# Mutating a minibinder against an IclR helix-turn-helix protein

The target is the IclR helix-turn-helix domain-containing protein from Sporanaerobacter acetigenes.

Target sequence: MLTDDIIIVKNTTAIGVAKMRQKEPSLLSQGGREMKKITSLKKGIMILKRLSEKPYEMSAIELSNDLGINRSTVHRILNHLIEENLIEQNIENKKYRLGYITHKIGKGYVESREYLEID

Starting binder sequence: SELDPELMKQLEAVIESGDPKLLEQFLEQALKDFDEKGASAEYIHNFIKYLYRQLEEAARKGLPNTKEMIRIAKRISDKMRLLMIKIIDN

In silico complex, binder last:
Amino acid sequence: MLTDDIIIVKNTTAIGVAKMRQKEPSLLSQGGREMKKITSLKKGIMILKRLSEKPYEMSAIELSNDLGINRSTVHRILNHLIEENLIEQNIENKKYRLGYITHKIGKGYVESREYLEID
Amino acid sequence: SELDPELMKQLEAVIESGDPKLLEQFLEQALKDFDEKGASAEYIHNFIKYLYRQLEEAARKGLPNTKEMIRIAKRISDKMRLLMIKIIDN
Repeated sequence: MLTDDIIIVKNTTAIGVAKMRQKEPSLLSQGGREMKKITSLKKGIMILKRLSEKPYEMSAIELSNDLGINRSTVHRILNHLIEENLIEQNIENKKYRLGYITHKIGKGYVESREYLEID
Repeated sequence: SELDPELMKQLEAVIESGDPKLLEQFLEQALKDFDEKGASAEYIHNFIKYLYRQLEEAARKGLPNTKEMIRIAKRISDKMRLLMIKIIDN
């Protein structure tokens, strides 16, 4: 989950380095090139934040258009988030909404404030 | 939180029957049982996922009344999600 393999998948071949085309983050340059490497983690966070605002329920296509993330990537990330119960799908209209784990996380945030402040 | 095999078998039979009223009665009873027996939020969530998978399969197989059964399942699973929130908050 952490990485999404932004880095060379493997590779031990000196020549192989030139052929790591999949998700090879090309030869990274400074600053400006970093914009091209929005990780899957960041994209997942963008999706979660978007679903926390009206209308609270969106299709994969709507998320893709609103966030500028291609549809296949949105579907892959949604599948991972569903596995963790951070997102769930409305069976009737197939749209996505926040899952119950987000409530547990929020409860932890609220409770930790009293715990950490009282000490 | 593995689902009770008997509960799963009963749900499968109810969905296979294609009877939306029977499904409604079954799900309302399951909701009541989850509340009374102190089911965990995770158990209830796993039941909802299983329910949805079975209904999607039923629709793919062309079983009767699947659209109405899906509407019923969504409505009652929303009640189950409210119960899950209550459980988490306790």

Every structure here is predicted, and every binding outcome is inferred from those models rather than measured.

## Trial 1: p.Lys74Ser

The mutation p.Lys74Ser leaves the binder's predicted hold on the target tighter than that of the starting design. On binder helix 4, Lys74 lies against target Asn90 and Glu92, with its positive charge near target Arg97. Serine keeps the Glu92 contact and adds a hydrogen bond to it, and the binder shifts position. The new bond and relief from charge repulsion may both help. This variant becomes the incumbent, the best design so far, on which further mutations are made.

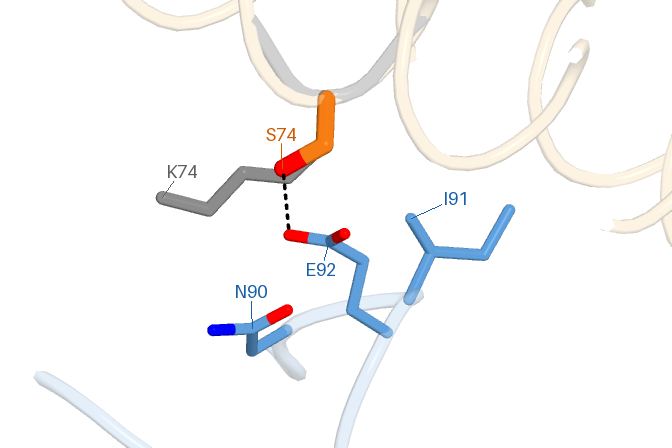
Binder p.Lys74Ser, with the old binder laid onto the new pose, the old side chain gray, the new one orange and target Asn90, Ile91 and Glu92 blue. Dashes in these pictures mark polar contacts in a single prediction; the discussion ignores those that don't recur across predictions.

## Trial 2: p.Ser77Gly

Under p.Ser77Gly, interaction with the target is predicted to be essentially unaffected. Neither residue makes a lasting target contact from this spot on binder helix 4, which may explain the indifference, although the pose does move. The incumbent keeps Ser77.

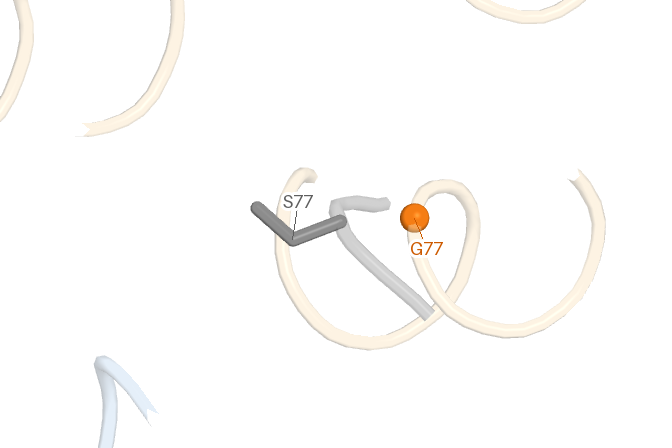
Binder p.Ser77Gly, with no target residue near enough to draw.

## Trial 3: p.Ala41Leu, p.Leu55Phe and p.Ser74Glu

One would expect the variant combining p.Ala41Leu, p.Leu55Phe and p.Ser74Glu to bind more weakly than the incumbent. On binder helix 3, positions 41 and 55 only graze the target, before and after. Binder Glu74 trades serine's contacts with target Glu92 for packing against target Asn90 and Ile91, a hydrogen bond to the Ile91 backbone and a salt bridge to target Arg97.

Elsewhere, binder Arg71 meets target Glu92, while binder Glu56 loses its salt bridge to target Lys94. No single mutation can be blamed, and all three are dropped.

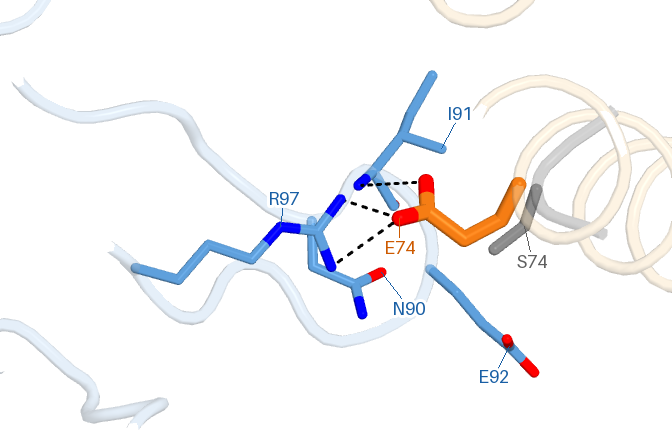
Binder p.Ser74Glu beside target Asn90, Ile91, Glu92 and Arg97.

## Trial 4: p.Tyr52Phe

With p.Tyr52Phe, the modelled hold on the target is far looser than the incumbent's. Both rings rest against target Ile91 from binder helix 3, and they differ only by a hydroxyl. Target Ile91 gains contact with binder Glu56 but loses it with binder Ile70. Losing that hydrophobic pairing may matter, though it does not clearly explain so large a drop. The incumbent stands.

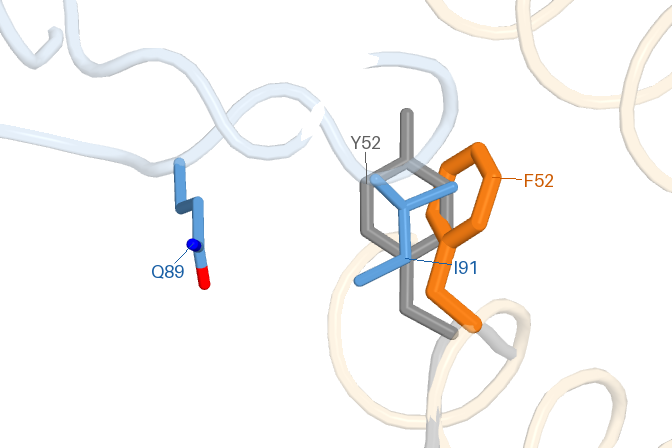
Binder p.Tyr52Phe beside target Gln89 and Ile91.

## Trial 5: p.Ser74Asn

Under p.Ser74Asn, interaction with the target is predicted to be strongly disfavoured. Asparagine still hydrogen bonds to target Glu92 but no longer nestles against it. Again, target Ile91 gains binder Glu56 and loses binder Ile70. The larger amide may fit this site less well than serine's compact hydroxyl, so preserving a hydrogen bond need not preserve the fit. Ser74 stays.

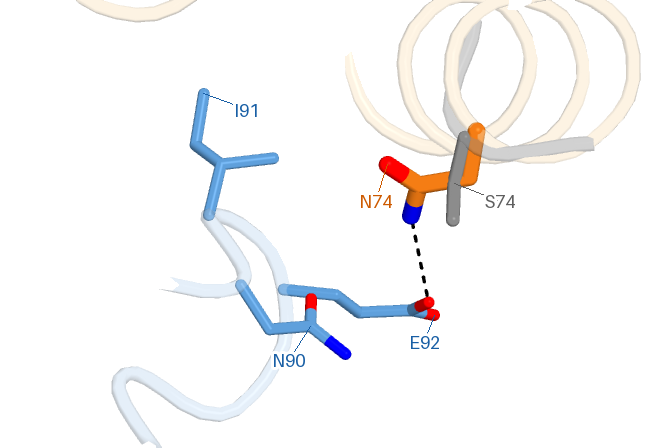
Binder p.Ser74Asn beside target Asn90, Ile91 and Glu92.

## Trial 6: p.Tyr52Asn

One would expect the p.Tyr52Asn variant to bind more tightly than the incumbent. Asparagine still sits against target Ile91, now joined by binder Glu56, and this time binder Ile70 keeps its contact. The salt bridge from binder Asp78 to target Arg97 disappears, so it seems dispensable.

Together with the phenylalanine result, this suggests that binder position 52 benefits more from a polar group than from an aromatic ring, although no hydrogen bond to the target appears there. Asn52 is carried forward.

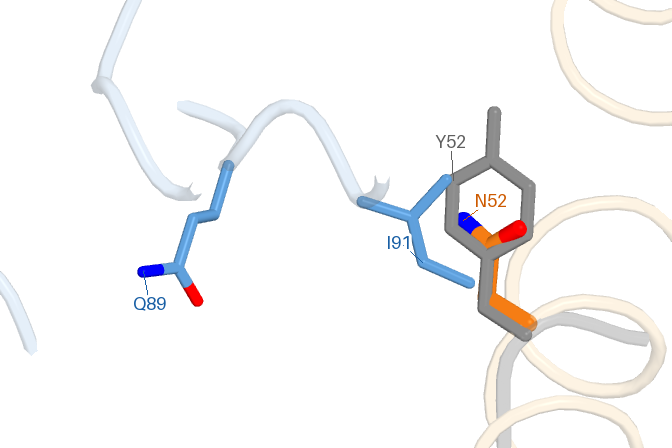
Binder p.Tyr52Asn beside target Gln89 and Ile91.

## Trial 7: p.Glu12Met

The mutation p.Glu12Met leaves the predicted hold about as it was. Neither side chain steadily engages the target from binder helix 1, so exchanging a charge for a hydrophobic group plausibly matters little to the interface. The incumbent keeps Glu12.

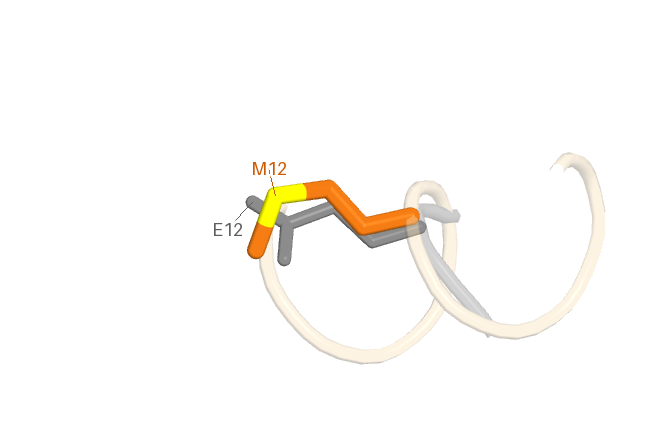
Binder p.Glu12Met, with no target residue near enough to draw.

## Trial 8: p.Ile88Phe

With p.Ile88Phe, the computed interaction is strongly disfavoured relative to the incumbent. Near the end of binder helix 4, Ile88 fits against target His103, Lys104 and Lys107. Phenylalanine keeps the first two contacts and a backbone hydrogen bond to Lys107, but leans on target Tyr100 instead of Lys107. The bridge from binder Asp78 to target Arg97 returns without rescuing the variant. A broad, rigid ring probably suits this helical surface less well than a branched aliphatic group. Ile88 stays.

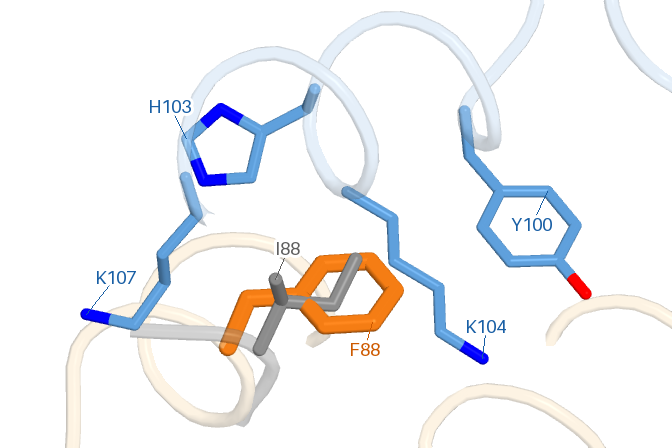
Binder p.Ile88Phe among target Tyr100, His103, Lys104 and Lys107.

## Trial 9: p.Glu42Gln, p.Asn52Gln and p.Asp78Leu

One would expect p.Glu42Gln, p.Asn52Gln and p.Asp78Leu together to weaken binding greatly. In the incumbent, Asn52 rests on target Ile91, while binder Glu42 on helix 3 and Asp78 on helix 4 only brush target Tyr100 and Arg97, respectively. The variant cannot be placed reliably on the target, so there are no new contacts to interpret or to single out a mutation. None is kept.

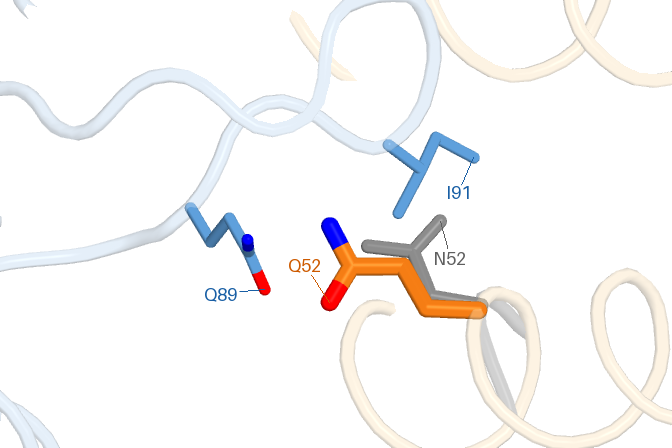
Binder p.Asn52Gln beside target Gln89 and Ile91.

## Trial 10: p.Glu42Phe, p.Asn52Ile and p.Asp78Tyr

Combining p.Glu42Phe, p.Asn52Ile and p.Asp78Tyr leaves the predicted hold far looser than the incumbent's. Binder Phe42 still only skims target Tyr100, binder Ile52 still meets target Ile91, and binder Tyr78 finds no stable partner. Packing is lost between binder Glu56 and target Ile91, and between binder Ile88 and target Lys107.

The added hydrophobic surface thus brings no new contact. The result fits a polar preference at binder position 52, but cannot isolate it. The incumbent stands.

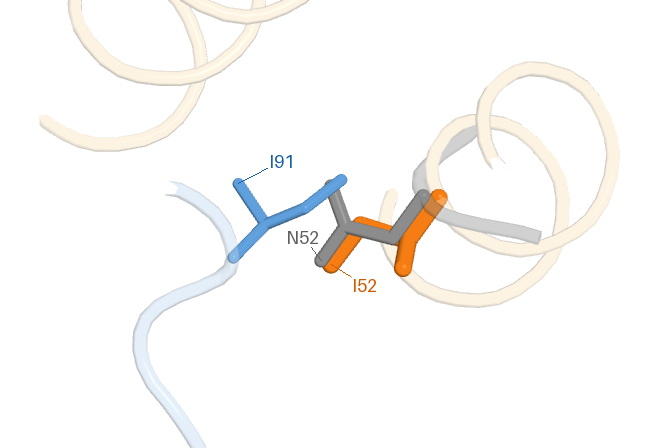
Binder p.Asn52Ile beside target Ile91.

## Trial 11: p.Ile85Leu

Under p.Ile85Leu, interaction with the target is expected to be disfavoured. Both isomers touch target His103 from binder helix 4, but with leucine, binder Ile88, one turn along, stops packing against target Lys107. Moving the side chain's branch point may disturb the local fit even though size and hydrophobicity hardly change. Ile85 stays.

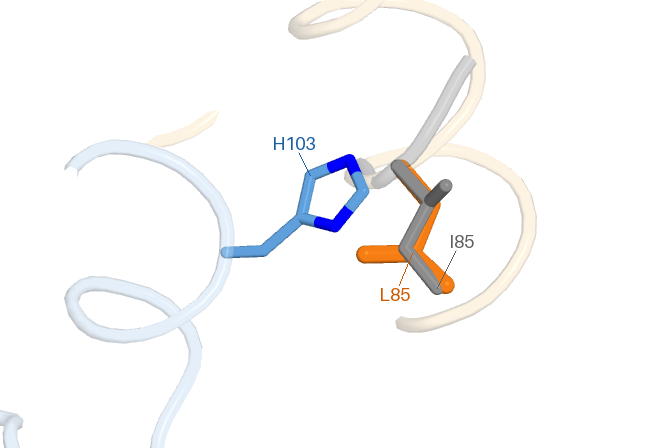
Binder p.Ile85Leu beside target His103.

## Trial 12: p.His45Asn, p.Glu56Asp and p.Lys79Glu

One would expect the variant carrying p.His45Asn, p.Glu56Asp and p.Lys79Glu to bind more tightly than the incumbent. On binder helix 3, Asn45 preserves histidine's hydrogen bond to target Asn85 and its contact with target Tyr100, but no longer packs against Asn85. Binder Asp56 keeps the salt bridge to target Lys94 while withdrawing from target Ile91. Position 79, on binder helix 4, has no lasting target contact in either form.

The new bonds come from unmutated binder Lys49, which now hydrogen bonds to target Asn85 and the backbone of target Ile82. A smaller neighbour at position 45 might give it room, but the credit cannot be divided. All three mutations enter the incumbent.

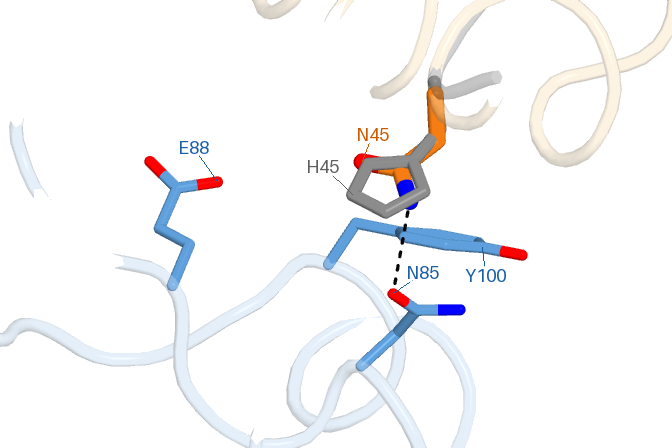
Binder p.His45Asn beside target Asn85, Glu88 and Tyr100.

## Trial 13: p.Met84Ala

The mutation p.Met84Ala loosens the modelled hold relative to the new incumbent. From binder helix 4, Met84 lies against target Tyr100, whereas alanine makes no consistent contact. Methionine's flexible, sulfur-containing chain pairs well with aromatic rings, and losing that pairing is the likely cost. Met84 stays.

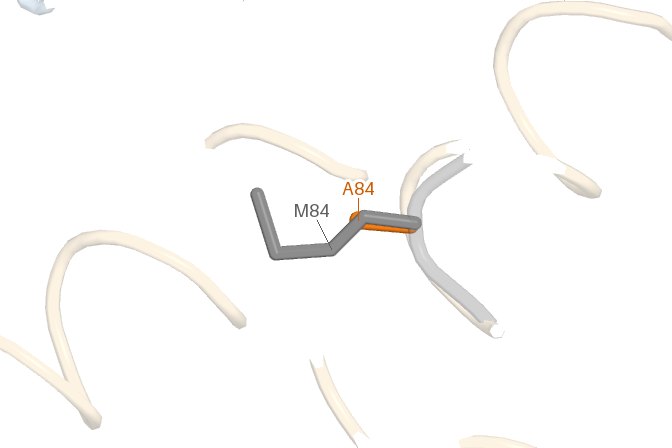
Binder p.Met84Ala, with the old binder laid onto the new pose and no target residue near enough to draw.

## Trial 14: p.Arg81Gln

Under p.Arg81Gln, interaction with the target is predicted to be disfavoured. Arg81, on binder helix 4, lies along target Glu88 and forms a salt bridge with it, despite the nearby positive charge of target Arg97. Glutamine removes that repulsion but offers Glu88 only a hydrogen bond. The bridge and packing apparently outweigh the unfavourable neighbour, and Arg81 stays.

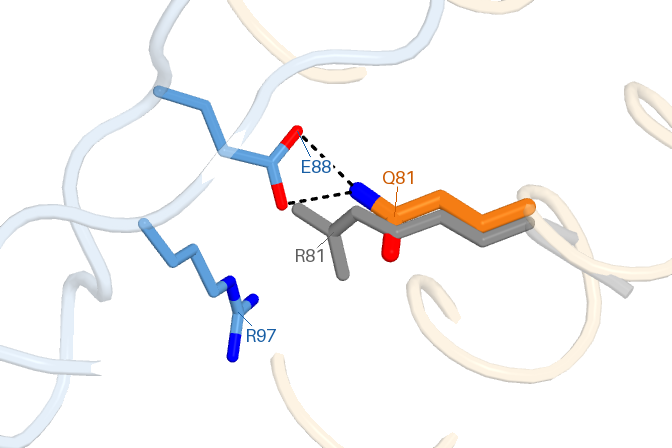
Binder p.Arg81Gln beside target Glu88 and Arg97.

## Trial 15: p.Asp89Gly

One would expect the p.Asp89Gly variant to bind more weakly than the incumbent. At the end of binder helix 4, Asp89 hydrogen bonds to target His103 and makes a backbone hydrogen bond with target Lys107. Glycine loses both and merely grazes Lys107. Lacking a side chain probably costs the first bond, and added flexibility may cost the second. Asp89 stays.

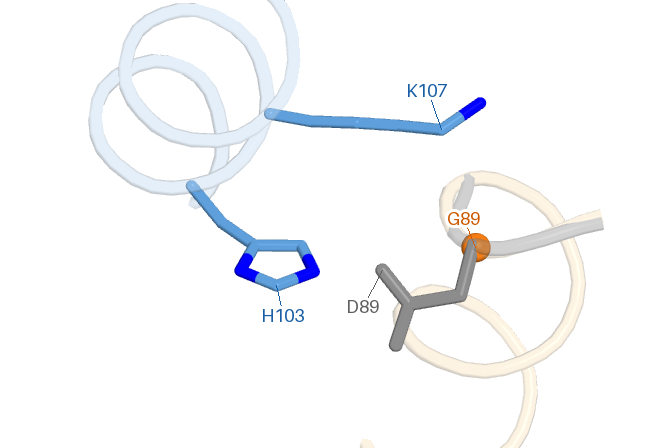
Binder p.Asp89Gly beside target His103 and Lys107.

## Trial 16: p.Asp56Asn

With p.Asp56Asn, the predicted hold remains much as it was. The salt bridge from binder helix 3 to target Lys94 becomes a hydrogen bond, and binder Leu55 settles against target Ile91. Either a neutral partner suffices for Lys94 or the added packing may compensate. The incumbent keeps Asp56.

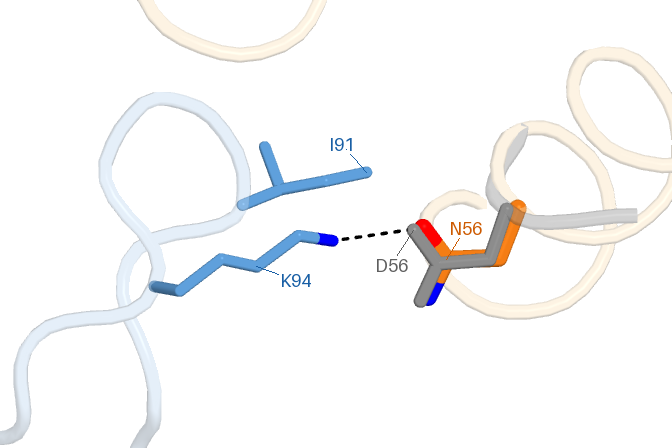
Binder p.Asp56Asn beside target Ile91 and Lys94.

## Trial 17: p.Lys49Arg

Under p.Lys49Arg, the computed interaction is essentially unaffected. From binder helix 3, arginine reproduces lysine's hydrogen bonds to target Asn85 and the backbone of target Ile82. Both are long, positively charged donors, which probably makes them interchangeable here. The incumbent keeps Lys49.

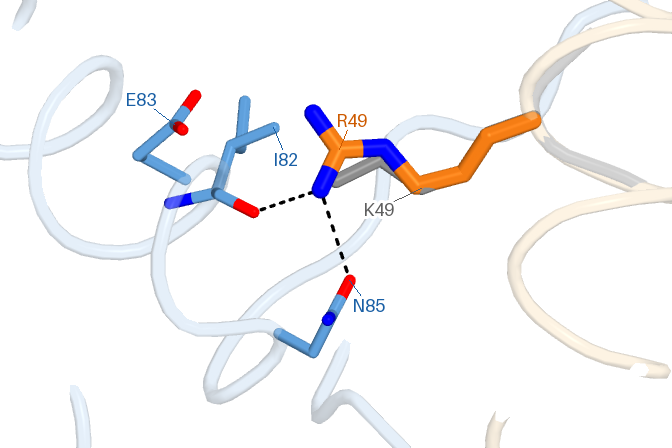
Binder p.Lys49Arg beside target Ile82, Glu83 and Asn85.

## The resulting design

The best design overall comes from trial 12 and carries p.His45Asn, p.Tyr52Asn, p.Glu56Asp, p.Lys74Ser and p.Lys79Glu. It is predicted to bind far better than the starting design, and its interface is modelled with confidence.

Final binder sequence: SELDPELMKQLEAVIESGDPKLLEQFLEQALKDFDEKGASAEYINNFIKYLNRQLDEAARKGLPNTKEMIRIASRISDEMRLLMIKIIDN

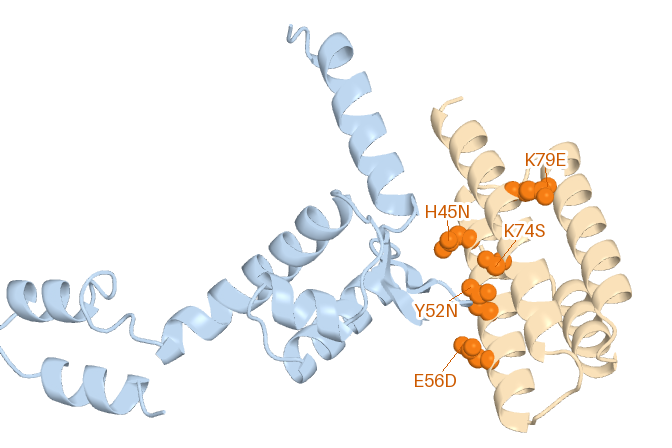
The final complex, with the target pale blue, the binder pale orange and side chains that differ from the start as orange spheres.

## What this target wants from a binder

Around the target loop bearing Ile91 and Glu92, the predictions favour compact polar residues on the binder: asparagine at 52 and serine at 74, with Ile70 packed alongside. Phenylalanine at 52 and asparagine at 74 are strongly disfavoured.

Along the target helix spanning Tyr100 to Lys107, they favour binder Met84, Ile85 and Ile88 for hydrophobic packing and Asp89 for hydrogen bonding. Shape appears to matter, since alanine at 84, leucine at 85, glycine at 89 and especially phenylalanine at 88 all weaken predicted binding.

Among the other polar contacts, the models prefer arginine to glutamine at binder position 81, opposite target Glu88. They accept aspartate or asparagine at binder position 56, facing target Lys94, and lysine or arginine at 49, facing target Ile82 and Asn85. Binder Asn45 also bonds to target Asn85, though its benefit is never tested alone. The predictions give no support to adding bulky hydrophobic groups at the fringe of the interface, tried only in combinations, or to lone mutations at binder positions 12 and 77, which lack steady target contacts.